The target is a bacterial nitroreductase, from a family of flavin enzymes that reduce nitro compounds. The site combines an exposed β-strand, the largely hydrophobic face of a neighboring helix, and the loops around them.

Target sequence: MGPQSRADLARALAPLAAHQPDPGKAARVLSKLTAPPLTILVLSVPIPGHKVPEWEQQLSAGAVCMNLEHAANALGYTASWITDWYSYDPEALALYEVRAGERVAGFIHIGTLAEPPLERPRPDVAALTTWRD

Starting design, a 69-residue minibinder: SNGLTLEEARRALPRYQRLLRRAERDGDDVAAGAYSAAVILAQILIPSKETGRANGLPEDAPYMAILRV

Predicted complex (target, then binder):
């Protein structure tokens, strides 16, 4: 999807942003879809009836997202794994040609100065950990 | 003024392909995973930048690729 197709996508998403719970914020986040030099939209495409359970196939899509971030860093670039309202809204998904049974795993934005990293809450590992004998 | 040029991607692809093959021979699964992802990134970037150049777009023109996994 080249620059013109990304701009067309952002224009098509703008009316859908108006129907989100916070329309102003929903509209503001759309600039992320057109500004980064490279964006990889990762879709989880589980195979129904496969011997590998669907949940495990979806987890593998998440591992791909993480590996793409690490690969970008190894090449000397910044990377961000982002989702937002347009990763879930059914009308938005139709614009990326997301098919039945497919899910957005994330948008991987790659650049040198794309956007500042946001500080994220860290989990309390002890509170999340259970030990058994 | 962006680190994602066509020339950089063209140089990176064969380099990471060689590193991937070495990691595979050595049984280094962690390195092989990282190099495989770098190969994928270069393989996405090159045709995107080639298409942009053919259409007269600037080198830093933004692209989006769709990867199904």

At the start, the binder's C-terminal strand pairs through its backbone with target P37 to V45, while its second helix lies against the target helix that carries N67, A71 and L75. All substitutions are in the binder, and each variant is built on and compared with the incumbent, the best design so far. Structures and binding effects alike are computed estimates, not measurements.

## Variant 1

Y63→E + R68→W leaves predicted affinity about the same. Binder E63 forms a salt bridge with target R6 but loses the backbone bond to target P37. Binder W68 still rests on target L43 and V45, giving up arginine's bonds to target E97 and E102 along with its unfavorable closeness to target R99. Gains and losses may cancel, and the starting design remains the incumbent.

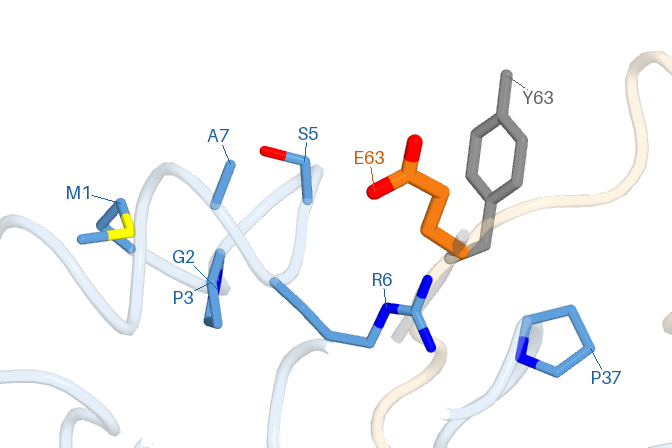
Y63→E near target R6 and P37, with the old side chain gray, the new one orange and target residues blue. Throughout, dashed lines are the polar contacts of just the one model drawn; the text follows the consensus of the predictions, so the two can differ.

## Variant 2

Y63→F + M64→L outperforms the starting design in silico and becomes the incumbent. Binder F63 keeps the backbone pairing with target P37 and T39 and now lies against target L38, a suitable partner for a nonpolar ring. Binder L64 retains target T39 but drops methionine's contacts with target M1, R6 and F107. Elsewhere, binder I40 meets target L68. Better hydrophobic seating may explain the gain, though neither substitution is tested alone.

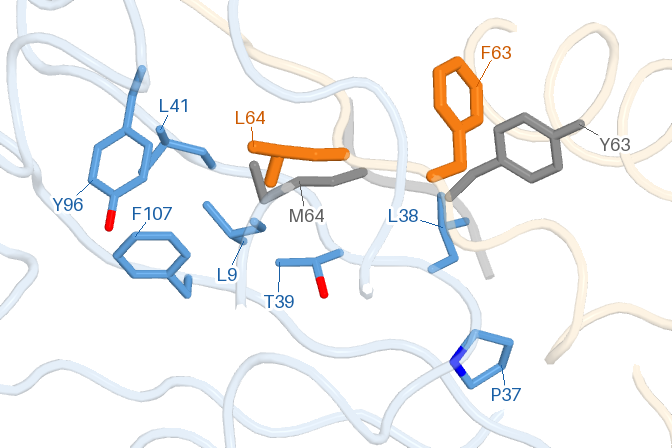
Y63→F + M64→L beside target P37, L38, T39 and F107.

## Variant 3

With P58→N + V69→I, predicted affinity holds steady, and neither is kept. Binder loop position 58 goes from grazing target P37 to having no stable contact. At the strand's end, binder I69 repeats valine's backbone bonds to target L43 and V45 and its packing against target A61 and V64, so the extra carbon finds no new partner.

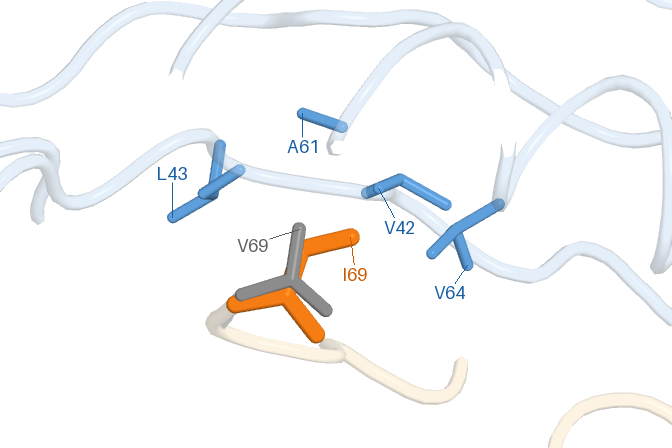
V69→I among target L43, A61 and V64.

## Variant 4

Predicted affinity increases with N2→P + G52→A, and both are carried forward. Near the binder's N-terminus, P2 settles against target T112, which asparagine only brushed. Binder position 52, in the second helix, has no lasting target contact either way, but alanine generally stabilizes a helix better than glycine. Binder L45 also regains target L38, and binder L57 and P62 regain target P3. Either substitution could help by stiffening the binder.

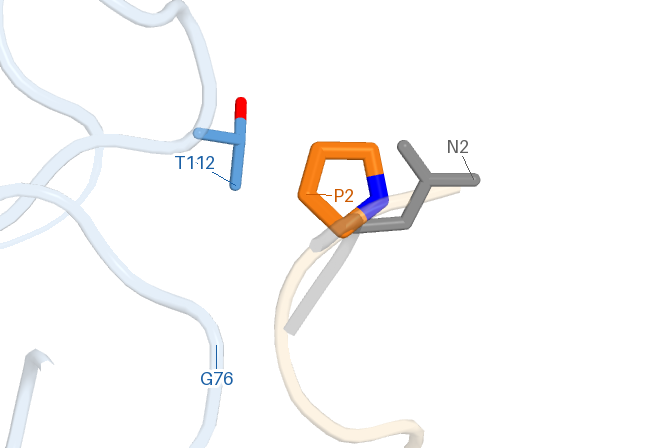
N2→P next to target G76 and T112.

## Variant 5

A34→F outperforms the incumbent in silico and replaces it. Alanine, in the binder's second helix, scarcely reached target N67, whereas the phenyl ring spreads over target H70, A71 and A74. The small target alanines presumably leave a shallow surface that a large nonpolar side chain can cover. Here the gain belongs to a single substitution.

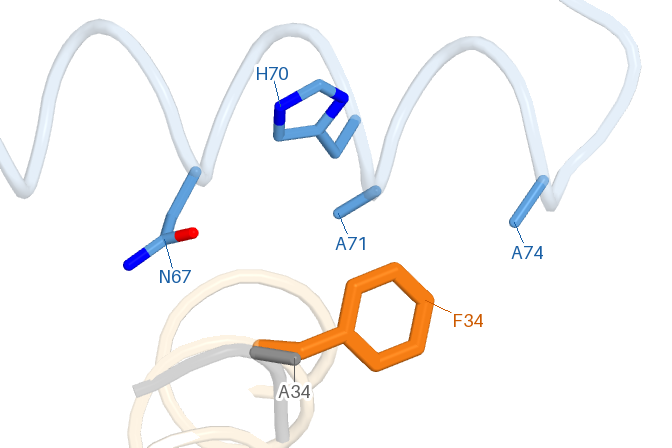
A34→F facing target N67, H70, A71 and A74.

## Variant 6

E7→R makes no appreciable difference to predicted affinity and is not kept. Neither side chain at this position in the binder's first helix holds a target contact, which probably explains why reversing the charge matters so little.

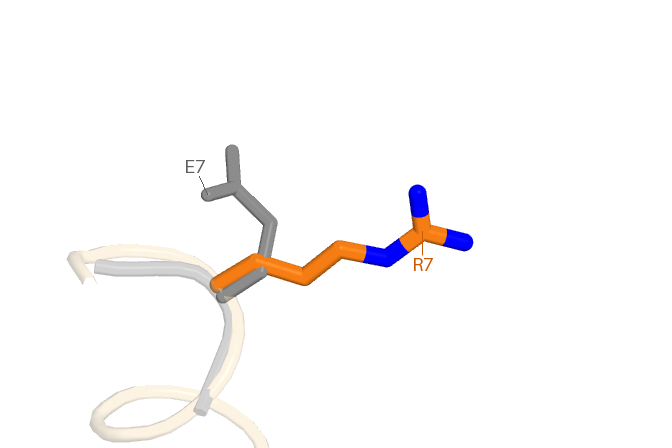
E7→R, with no target residue close enough to be drawn.

## Variant 7

S1→F + A37→S underperforms badly in silico and is dropped. The binder's first residue stays peripheral, skimming target T112 instead of G76. In the second helix, binder S37 touches target N67 and L68 just as alanine did, while binder P62 loses target P37. A hydroxyl beside the target leucine may be costly to bury, but the contacts change too little to explain so large a decline.

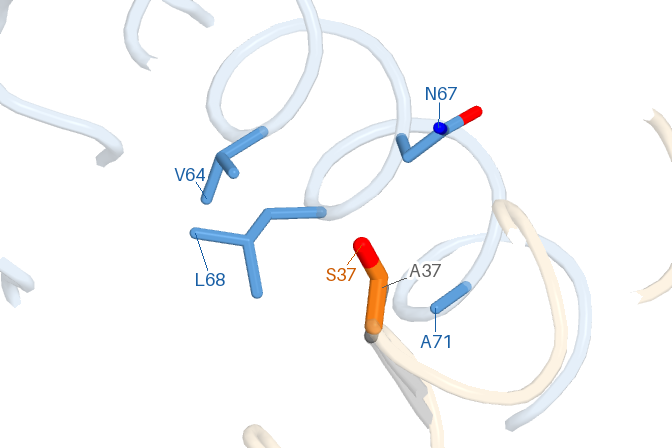
A37→S near target V64, N67, L68 and A71.

## Variant 8

For A37→Q + L41→W, predicted affinity decreases sharply, and the incumbent stands. In it, binder A37 sits against target N67 and L68, and binder L41 against target A71, A72 and L75. The variant cannot be placed reliably on the target, so its contacts are unknown. Both new side chains are larger and may crowd the space between the helices.

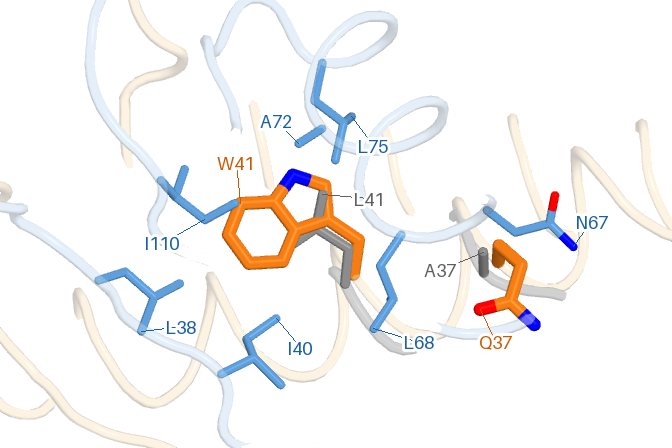
A37→Q + L41→W with target N67, L68, A72 and L75.

## Variant 9

E59→D performs on a par with the incumbent in silico and is set aside. This binder loop position keeps its charge and has no persistent target contact at either length. Binder P62 slips off target P37 without evident cost.

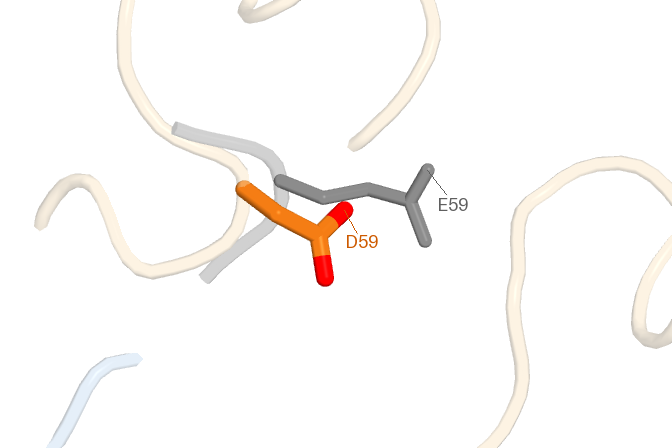
E59→D, with no target residue near enough to appear.

## Variant 10

L41→Y + P62→I brings a steep decrease in predicted affinity and is discarded. Again no dependable binding arrangement emerges. Binder P62, just before the strand, had contacted target P3, R6 and P37, and removing its ring may loosen that approach. Both aromatic replacements of binder L41 accompany the same result, suggesting limited room beside target A71, A72 and L75, although each comes with a second substitution.

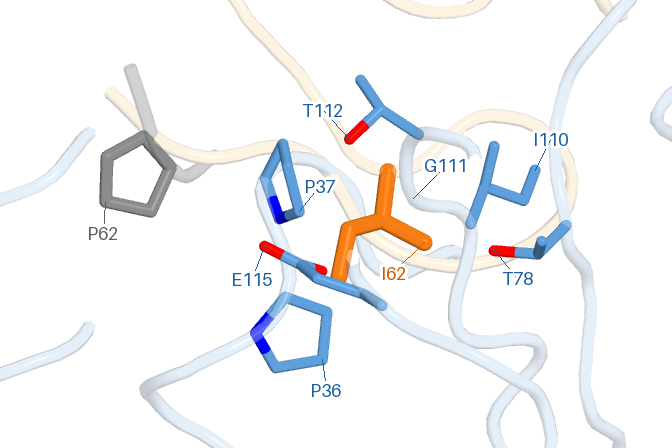
P62→I near target P36, P37, I110 and T112, with the variant laid onto the earlier design's pose.

## Variant 11

Predicted affinity is essentially unchanged by L4→M, so leucine stays. In the binder's N-terminal loop, methionine preserves the packing against target L75 and the backbone hydrogen bond to target Y77, and adds packing on that tyrosine. Either hydrophobic side chain seems adequate.

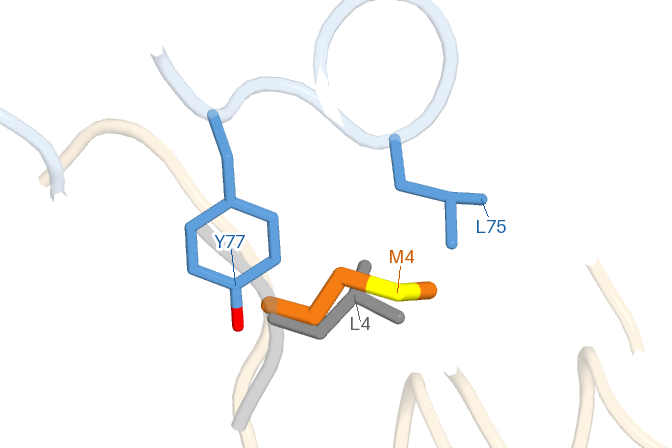
L4→M beside target L75 and Y77.

## Variant 12

S1→P + L57→D matches the incumbent in silico and is not adopted. Binder position 1 loses its faint touch on target G76, and binder loop residue D57 only grazes target P3, where leucine packed. Binder P62 lets go of target R6 and P37, while binder F63 regains target L38 and binder G3 forms a backbone bond with target G76. These peripheral contacts appear exchangeable.

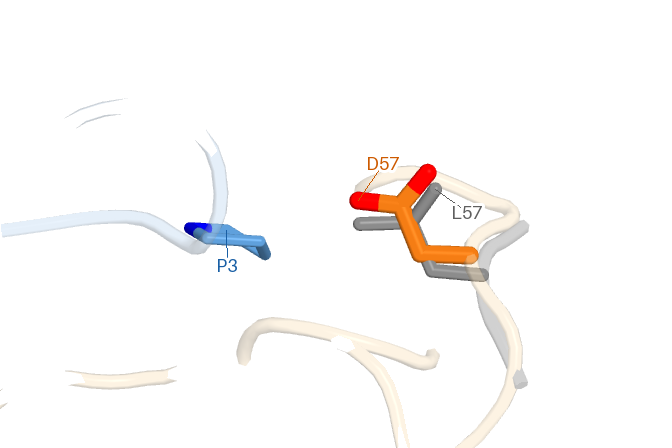
L57→D near target P3.

## Variant 13

With K49→E + R68→K, predicted affinity decreases greatly, and both are rejected. Binder position 49, in the second helix, stays at the fringe of target Y77. Binder K68 keeps the salt bridge to target E102 and the packing on target L43 and V45, but loses the hydrogen bond to the target E97 backbone while remaining near positive target R99. Binder L64 also loses a backbone bond to target M1. Variant 1 gives up both bonds without an overall penalty, so they are an incomplete explanation, and the charge reversal at binder position 49 may contribute.

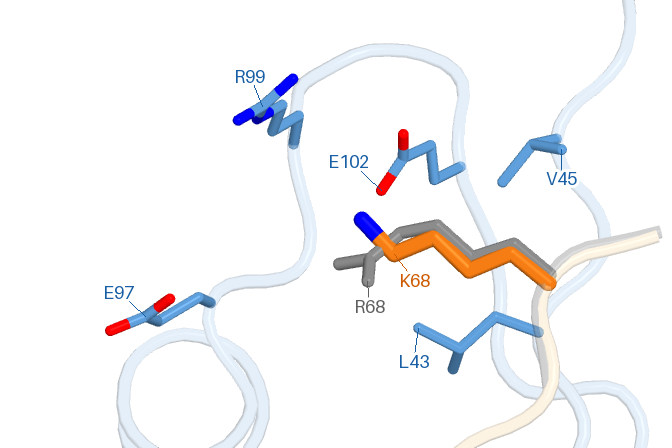
R68→K among target L43, V45, E97, R99 and E102.

## Variant 14

G33→V + L45→I underperforms the incumbent by a wide margin in silico and is not retained. Binder V33 presses on target N67, which glycine hardly reached, and neighboring binder F34 loses target H70. Binder I45 keeps target Y77 but no longer reaches target L38, and binder P62 loses target P37. Both new residues are β-branched and sit in the second helix, so they may disturb its shape or seating.

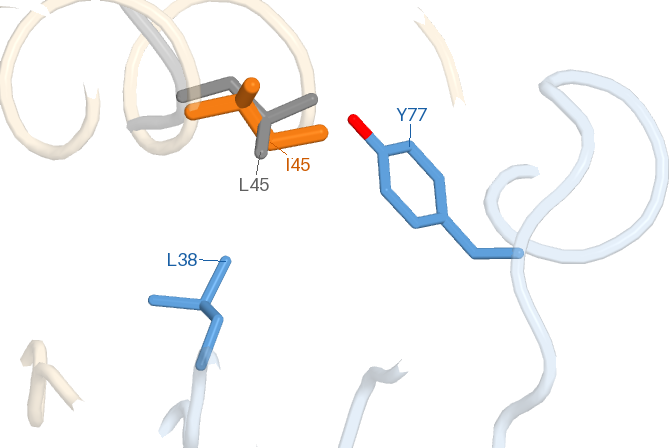
L45→I with target L38 and Y77.

## Variant 15

I44→F + P47→R increases predicted affinity, giving a new incumbent. Binder F44 meets the same target residues as isoleucine, L38 and I40, but its broader ring may cover them better. Binder position 47 has no steady target contact before or after, though removing proline may regularize the second helix. Binder F63 trades target P3 for L38, binder V69 regains target V64, and binder P62 loses target P37. The share due to each substitution is unknown.

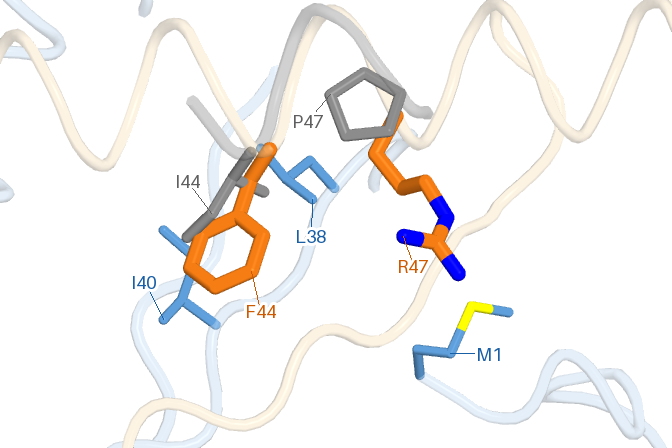
I44→F + P47→R with target M1, L38 and I40.

## Variant 16

F34→I + A65→Y leaves predicted affinity level, and neither is carried forward. Binder I34 holds target H70 but gives up target A71 and A74. On the binder strand, Y65 keeps the backbone bonds to target T39 and L41 and packs against target L38, which binder F63 releases. New packing here and between binder L41 and target I110 may offset the smaller side chain at binder position 34.

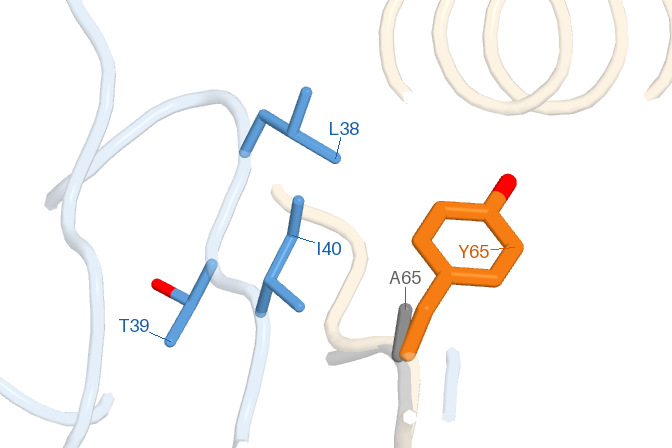
A65→Y beside target L38, T39 and I40.

## Variant 17

G3→V + A37→V ties with the incumbent in silico, which stays in place. Binder V3 turns glancing loop contacts into packing on target G76, Y77 and T112. Binder V37 adds target V64 to its contacts with target N67 and L68, while binder F34 loses target A74. A modest nonpolar enlargement at binder position 37 seems tolerated, at least in this pairing.

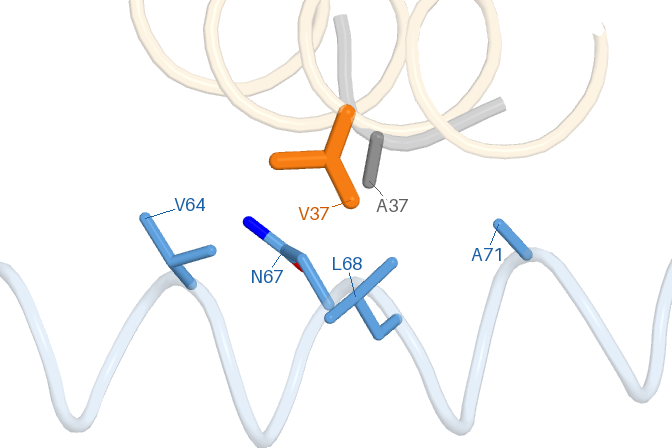
A37→V among target V64, N67, L68 and A71.

## The resulting design

The best design is variant 15, carrying N2→P + A34→F + I44→F + P47→R + G52→A + Y63→F + M64→L. It far outperforms the starting design in silico, and its interface is predicted with confidence.

Final sequence: SPGLTLEEARRALPRYQRLLRRAERDGDDVAAGFYSAAVILAQFLIRSKETARANGLPEDAPFLAILRV

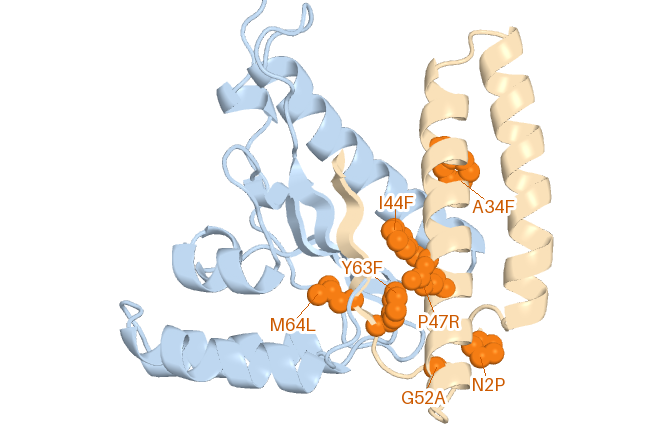
The whole final complex, with the target pale blue, the binder pale orange and side chains that differ from the start as orange spheres.

The predictions favor a binder strand at positions 63 to 69 that pairs with the backbone of target P37, T39, L41, L43 and V45. Its side chains are mostly hydrophobic, with F63 against target L38, I66 on target L41 and L43, and L67 on target I40. Binder R68 supplies the polar links to target E97 and E102, although tryptophan is tolerated there alongside Y63→E.

On the binder's second helix, the predictions favor nonpolar side chains sized to the surface: phenylalanine at 34 over target H70, A71 and A74, alanine or valine at 37, leucine at 41 against target A71, A72 and L75, and F44 and L45 around target L38. Changes at binder positions 7, 58 and 59, which hardly engage the target, offer little.

The substitutions to avoid, each implicated only as part of a pair, are chiefly aromatics at binder position 41, polar residues at 37, β-branched residues at 33 and 45, and K49→E + R68→K.